# Side-chain requirements of a minibinder for a Dialister universal stress protein

The target is a universal stress protein from Dialister, or possibly one domain of it, and the binder is a 73-residue miniprotein.

Target sequence: MDIKKILVPIDGSDASERAFSYAVAFAKKTAAELILLYVVDADVLMYPVYRVSLAETDTASVKKKGEDILALYAQDAPEDVKVRRMVTIGVPGSSIIRTAEAEGVDLIVMGNSGKGSVSSFVMGSVSHYTVHHAKCPVLIVK

Starting binder sequence: MKYDKKDVKKSKKAAKKEFPDKKYAAIFLFSKNNGEPLAIFFSKKDAKPLLALFKEDDDLEVVAFDDDEELEQ

A model of the two together, with the target as the first chain:
């Protein structure tokens, strides 16, 4: 199996940080490109105060914050690992799937929101959706 | 450190509960560096090339396969 592109969804959690670390190590061994994806959850923007603020300027501000978060992750990547950053607004699970298909990724590496469990497979809704719908392998990191 | 058999059994039960139609398979892995558990979920057609890939990784230990087949090697 030839792994050329790895999608790494980032949500700022400890689990997503560990997933990033494994993806970096894997990319070094395979010479794969990492695509870091930050999804701004559209449901967070559905509060009444945000309904008026979905103007193009507000969208740019929200994407800027996502880009700043991804830059912090990318600066920890070794120089020999090719990293791209992408920020989208949407439903996290479907955004991950859409991006994986559009970019032709070979592997998704993501954290699991079931933090604190000794069981490896208490899955959050985003990781469950991703595993169910992905056309490529999904590596879940605890 | 080696895997804990109780953790593997719980993980297999959880995977079956989450994906009851058995369209997916999973490989359960441990990092040899920090002992952290990992799982990779995939279409069954990808199982053989994924097993080969992860068995060649010096940093990982393959501890189980969820399709009622034990990985004893």
């Amino acid at each position: 199996m030839d792994i050329k592109k790895i999608l790494v969804p980032i949500d700022g959690s400890d689990a997503s940080e560990r997933a990033f670390s494994y993806a970096v190590a894997f990319a070094k061994k395979t010479a794969a490109e990492l695509i870091l994806l930050y999804v701004v959850d559209a449901d967070v923007l559905m509060y009444p105060v945000y309904r008026v603020s979905l103007a193009e300027t507000d969208t740019a501000s929200v994407k800027k914050k996502g880009e700043d978060i991804l830059a912090l992750y990318a600066q920890d990547a070794p120089e020999d690992v090719k990293v791209r950053r992408m920020v989208t607004i949407g439903v996290p699970g479907s955004s991950i799937i859409r991006t994986a298909e559009a970019e032709g990724v070979d592997l998704i590496v993501m954290g699991n929101s079931g933090k604190g469990s000794v069981s490896s497979f208490v899955m959050g809704s985003v990781s469950h959706y991703t595993v169910h719908h992905a056309k490529c392998p999904v590596l879940i990191v605890k | 450190m080696k895997y804990d058999k109780k953790d593997v059994k719980k993980s297999k039960k959880a995977a079956k509960k989450e994906f009851p139609d058995k369209k997916y398979a999973a490989i359960f892995l441990f990092s040899k560096n920090n002992g952290e558990p990992l799982a990779i979920f995939f279409s069954k057609k990808d199982a053989k090339p994924l097993l080969a890939l992860f068995k060649e990784d010096d940093d990982l230990e393959v501890v189980a396969f969820d399709d009622d087949e034990e990985l004893e090697q």

The site centers on the target's C-terminal strand, Val138 to Val141. On one side lie Met1 and a helix bearing Tyr22, Phe26 and Lys29; on the other lie Phe121, Met123 and the helix running through His128 to His132.

All structures and outcomes here are computed, with no laboratory measurement behind them. Each variant is compared with the parent sequence, meaning the best design up to that point, and substitutions refer to the binder.

## The second strand and its flanking helices

The first variant combines L38F and P49Y. Leu38, in the binder's second strand, rests against the target's Tyr22 and Val141, while Pro49, in its second helix, grazes the target's Met1. The variant's predicted affinity decreases. No reliable complex emerges; either aromatic ring may be too bulky, but their effects cannot be separated.

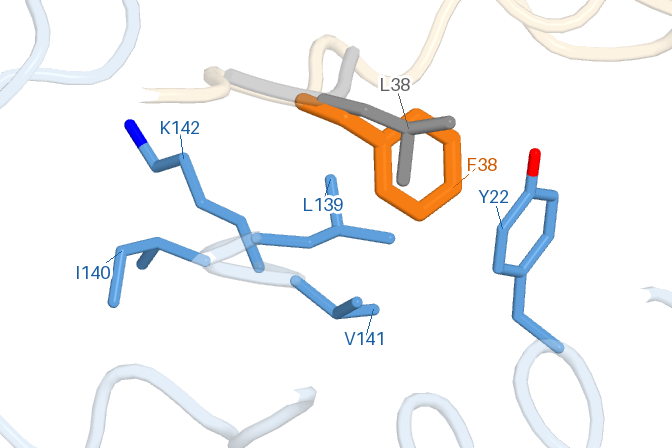
L38F near the target's Tyr22 and Val141, with the old side chain gray, the new one orange and target residues blue. These views use one predicted model apiece and draw its polar contacts as dashes; the discussion ignores those that don't recur across predictions.

L53N alters a second-helix leucine that lies against the target's Phe26. The consequence for complex formation is a predicted loss. The binder has no dependable placement, probably because a polar amide is a poor partner for an aromatic ring.

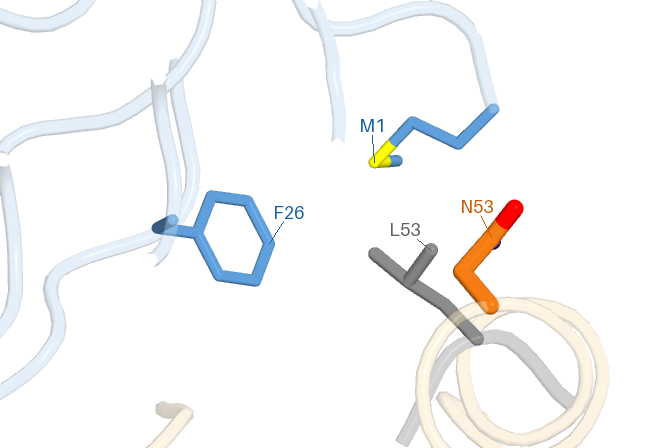
L53N, laid onto the parent's pose, with the target's Met1 and Phe26.

E18Q is next paired with P49S. Glu18, in the binder's first helix, touches and hydrogen-bonds to the target's His128, while Pro49 only brushes the target's Met1. Together the substitutions lower the modelled affinity. The complex becomes uncertain, and the cause could be the lost charge, the lost rigidity of proline, or both.

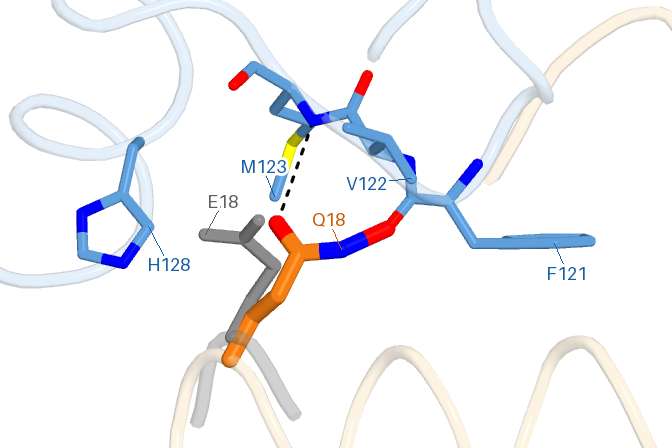
E18Q with the target's Phe121, Met123 and His128.

F41W enlarges a strand residue that contacts the target's Val131 and Ile140 and pairs through its backbone with Val138. The affinity it is predicted to confer trails that of the parent sequence. No convincing pose remains, suggesting that an indole is too large here.

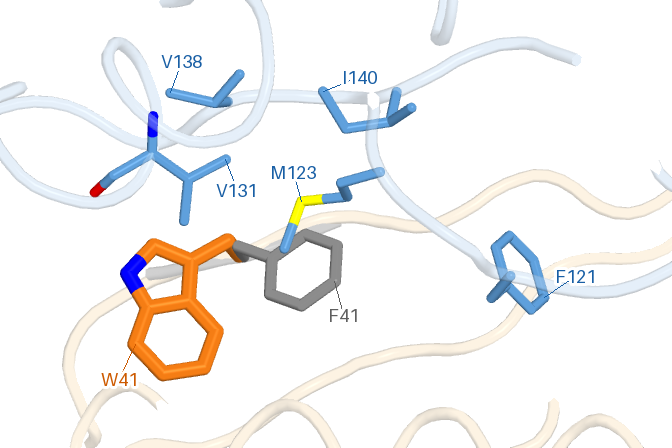
F41W among the target's Val131, Val138 and Ile140.

F41Y adds only a hydroxyl to the same ring between the target's Val131 and Ile140. Computed binding strength seems about level with the parent's, and the substitution is not kept. Tyr41 instead meets the target's Pro137 and Leu139, and the binder's Phe42 reaches the target's Phe121, while the binder's Tyr24 loses the target's Val131. The rearrangement apparently gains about as much as it gives up.

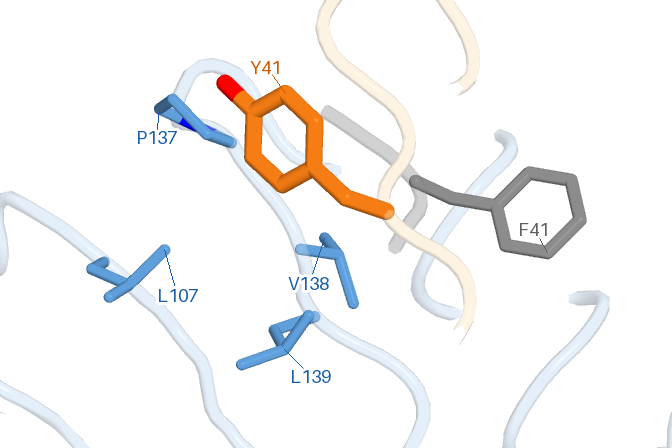
F41Y with the target's Leu107, Pro137 and Leu139, the old binder laid onto the new pose.

## Around the target's Met1 and Phe26, and the neighboring strand

D57L removes a loop aspartate that forms a salt bridge with the target's Lys29. Predicted affinity is roughly maintained, so the parent sequence stands. Leu57 contacts the target's Phe26, and the binder's Glu56 now touches the target's Lys29, which may together offset the missing bridge.

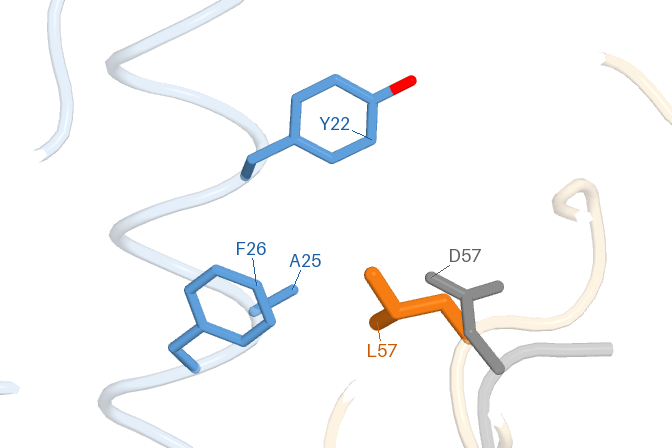
D57L beside the target's Tyr22, Ala25 and Phe26, the old binder laid onto the new pose.

F41K replaces the ring that contacts the target's Val131 and Ile140 with a flexible, charged chain. The computed result is a loss of binding strength. The binder cannot be placed with confidence, plausibly because burying a charge among nonpolar residues is costly.

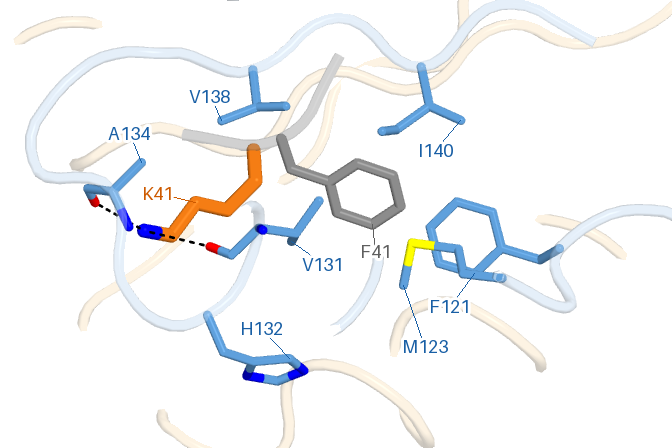
F41K with the target's Met123, Val131 and Ile140.

D46W changes an aspartate in the loop before the binder's second helix, where it touches the target's Met1. This lowers the predicted affinity. No trustworthy complex is obtained, and the loop may need a small polar residue to hold its shape.

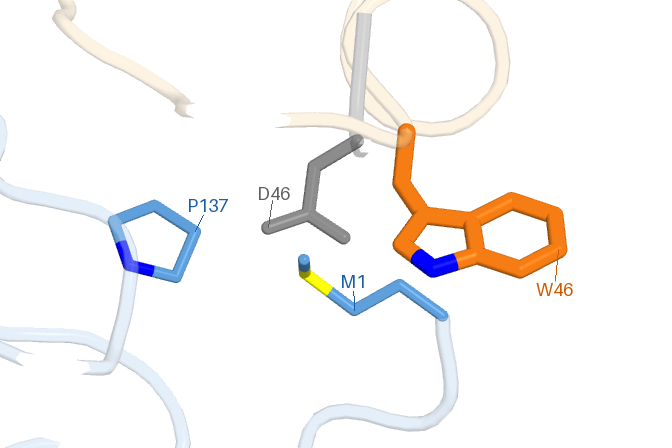
D46W near the target's Met1 and Pro137.

L50M alters a second-helix leucine lying against the target's Met1 and Pro137. Its predicted affinity far exceeds that of the parent sequence, and the variant becomes the new parent. Met50 keeps the target's Met1 and reaches Phe26, perhaps because an unbranched chain adapts better to this nonpolar patch. The binder's Ser43 now meets the target's Pro137, and its Lys44 hydrogen-bonds to the backbone of the target's His132.

The strand pairing also shifts by one residue, so that the binder's Ile40 replaces Ala39 as the backbone partner of the target's Ile140. The benefit may therefore reflect a reseating of the whole binder.

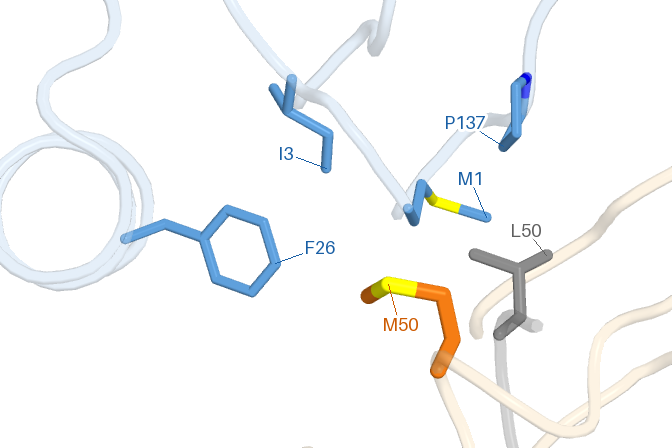
L50M among the target's Met1, Ile3, Phe26 and Pro137.

## The target's Phe121 loop and strand end

A14S adds a hydroxyl to a first-helix residue that has no consistent target contact. Modelled binding strength seems about the same as the parent's, and alanine is retained. Ser14 also makes no lasting contact, which probably explains the indifference.

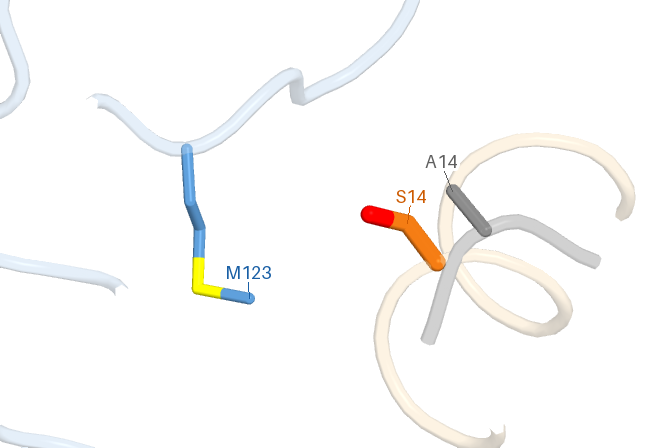
A14S near the target's Met123.

I40Y changes the strand residue that now rests on the target's Phe121 and pairs with Ile140. Predicted affinity is essentially maintained, and the parent sequence is unchanged. Tyr40 preserves both interactions and reaches the target's Lys142, so there seems to be room for a larger side chain but little reward.

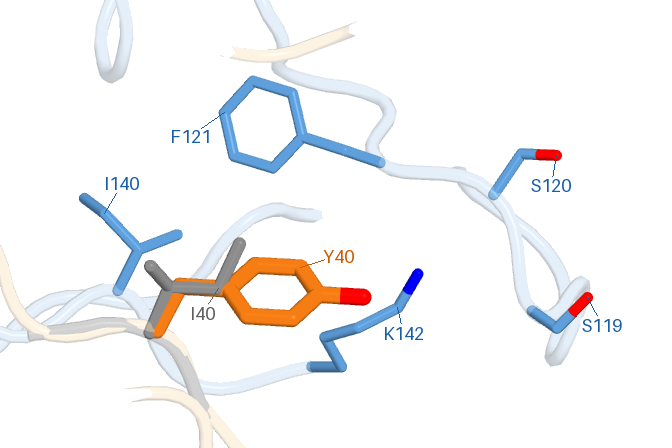
I40Y with the target's Phe121, Ile140 and Lys142.

E18Q now returns alongside L38A. In this parent Glu18 simply touches the target's His128, and Leu38 contributes backbone pairing with the target's Lys142. The consequence is a large predicted gain, and both substitutions are carried forward. Gln18 lies against the target's Met123, hydrogen-bonds to its backbone, and makes a backbone hydrogen bond to His128; Ala38 keeps the strand pairing. The binder's Phe54 and Leu60 gain the target's Leu139 and Tyr22, respectively.

An amide can donate a hydrogen bond where a carboxylate cannot, and alanine may allow closer approach, but neither substitution is tested alone. The earlier loss with E18Q may thus reflect P49S or the different parent.

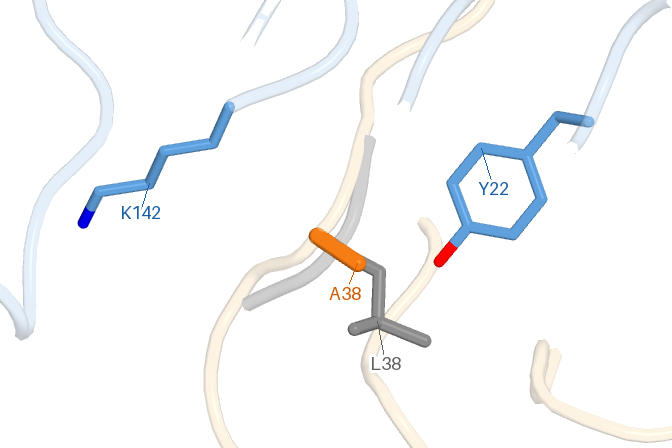
L38A with the target's Tyr22 and Lys142.

## Both flanks of the paired strands

D46L replaces the loop aspartate, which now only skims the target's Met1. It lowers the computed affinity sharply. Leu46 finds no stable partner, and the binder's Lys44 loses its hydrogen bonds to the backbone of the target's His132 and Ala134. As with tryptophan, a nonpolar residue may disturb a loop that aspartate helps organize.

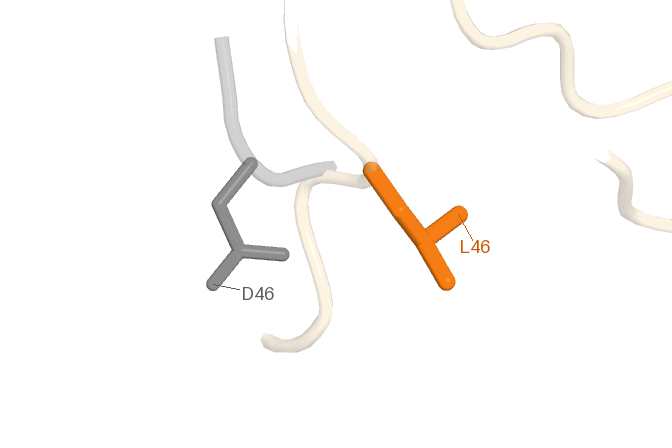
D46L, with no target residue close enough to be drawn.

A14S is then combined with L53I. Ala14 lightly touches the target's Phe121, while Leu53 lies against the target's Phe26 and Lys29. Predicted affinity falls far short of the parent's. No reliable pose is found. Since A14S was neutral in the previous parent, suspicion falls on isoleucine, whose β-branching suits a helix less well, although L53I is not isolated.

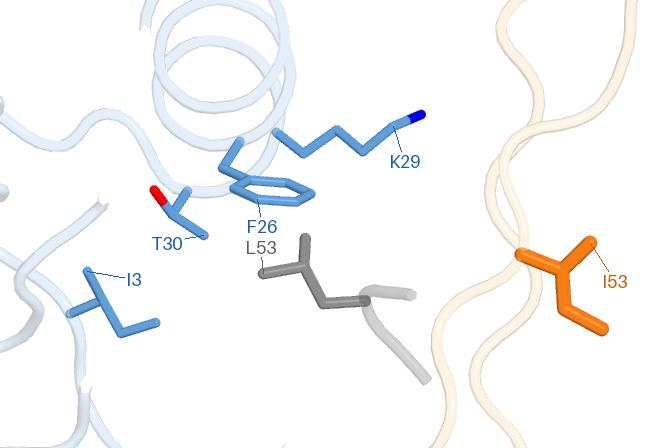
L53I, laid onto the parent's pose, with the target's Phe26, Lys29 and Thr30.

S11F is paired with I40V. Ser11, in the binder's first helix, grazes the target's Ser119 and Ser120, and Ile40 contacts the target's Phe121 while pairing with Ile140. Modelled binding strength seems far lower than the parent's. Val40 keeps the backbone pairing but loses the target's Phe121, which Phe11 touches instead. Valine may be too short, or the new ring may intrude.

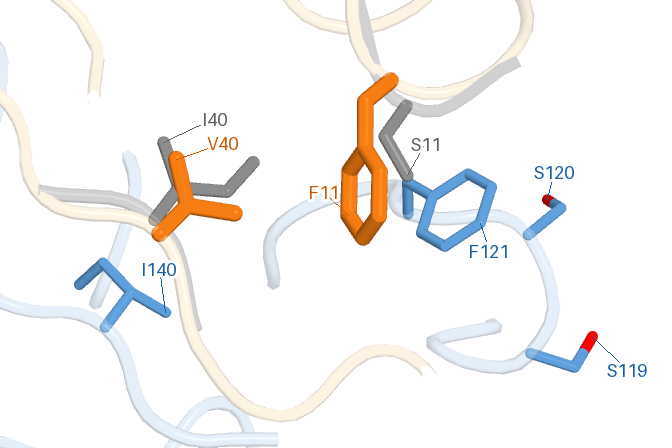
I40V and S11F with the target's Ser119, Ser120, Phe121 and Ile140.

L60I alters a leucine in the binder's third strand that rests against the target's Tyr22. Predicted affinity decreases greatly. Ile60 scarcely reaches that ring, and the binder's Leu53 loses the target's Lys29. Branching nearer the backbone probably spoils the fit, despite similar hydrophobicity.

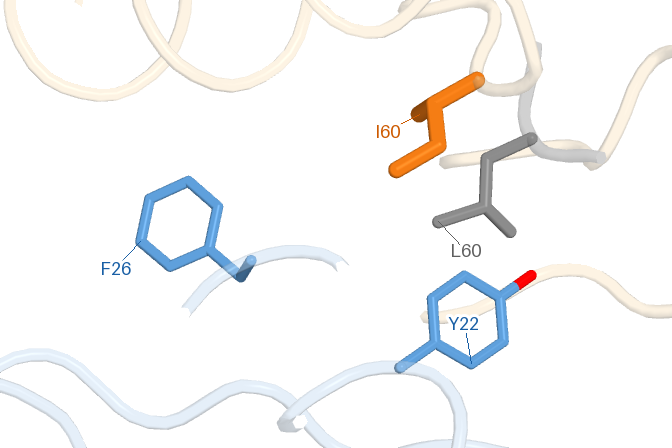
L60I beside the target's Tyr22 and Phe26.

P37L replaces the proline just before the binder's second strand, which touches the target's Ser119. The computed consequence is a large loss. Leu37 gives up that contact and forms a backbone hydrogen bond with the target's Lys142. The contacts do not explain the size of the effect, though proline may stiffen the entry to the strand.

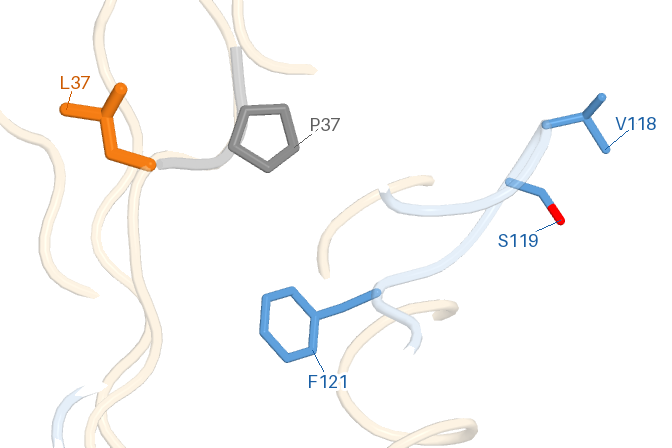
P37L near the target's Val118, Ser119 and Phe121.

I40V and L53I together change the residues contacting the target's Phe121 on one flank and its Phe26 and Lys29 on the other. They lower the predicted affinity severely. The binder has no credible placement. Both may weaken contact with an aromatic ring, but each appears only in pairs, so neither can be blamed individually.

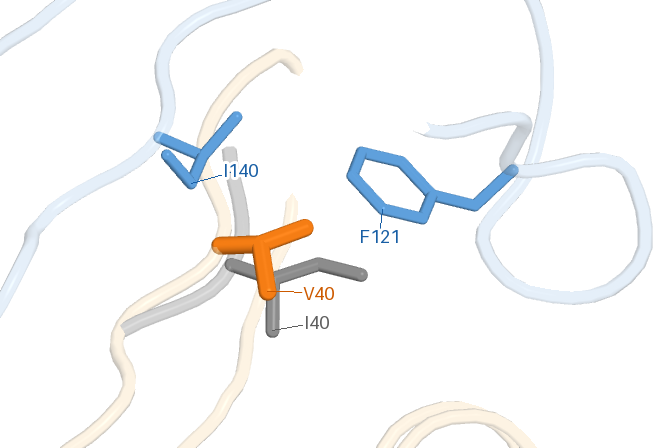
I40V with the target's Phe121 and Ile140.

## The resulting complex

The best design carries E18Q, L38A and L50M. It is predicted to bind far better than the starting design, with a confidently modelled interface.

Final binder sequence: MKYDKKDVKKSKKAAKKQFPDKKYAAIFLFSKNNGEPAAIFFSKKDAKPMLALFKEDDDLEVVAFDDDEELEQ

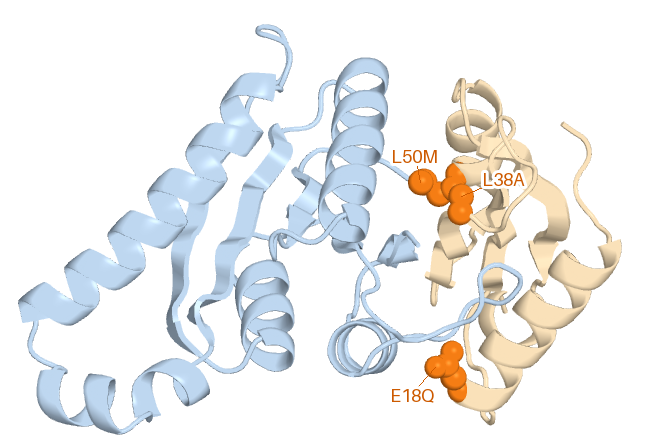
The whole final complex, with the target pale blue, the binder pale orange and side chains that differ from the start as orange spheres.

## What the target asks of a binder

The predictions favor a strand paired along the target's edge, with the binder's Ala38, Ile40 and Phe42 hydrogen-bonded to the backbone of the target's Lys142, Ile140 and Val138. Binder position 40 suits isoleucine or, in an earlier parent, tyrosine against the target's Phe121. Position 41 accepts phenylalanine or tyrosine but not tryptophan or lysine, as judged before the pairing shifts.

On one flank, the models favor nonpolar side chains of particular shape: methionine at binder position 50 by the target's Met1 and Ile3, leucine at 53 against Phe26, and leucine at 60 against Tyr22. On the other, the binder's Gln18, favored together with Ala38, hydrogen-bonds to the backbone of the target's Met123, while the binder's Phe19 and Phe42 cover the target's Met123 and Val131.

The binder's Pro37 and Asp46 are best preserved despite their modest contacts, whereas its positions 14 and 57 appear more tolerant. The predictions argue against nonpolar residues at 46, asparagine at 53 and isoleucine at 60, and, less certainly, against valine at 40 and isoleucine at 53.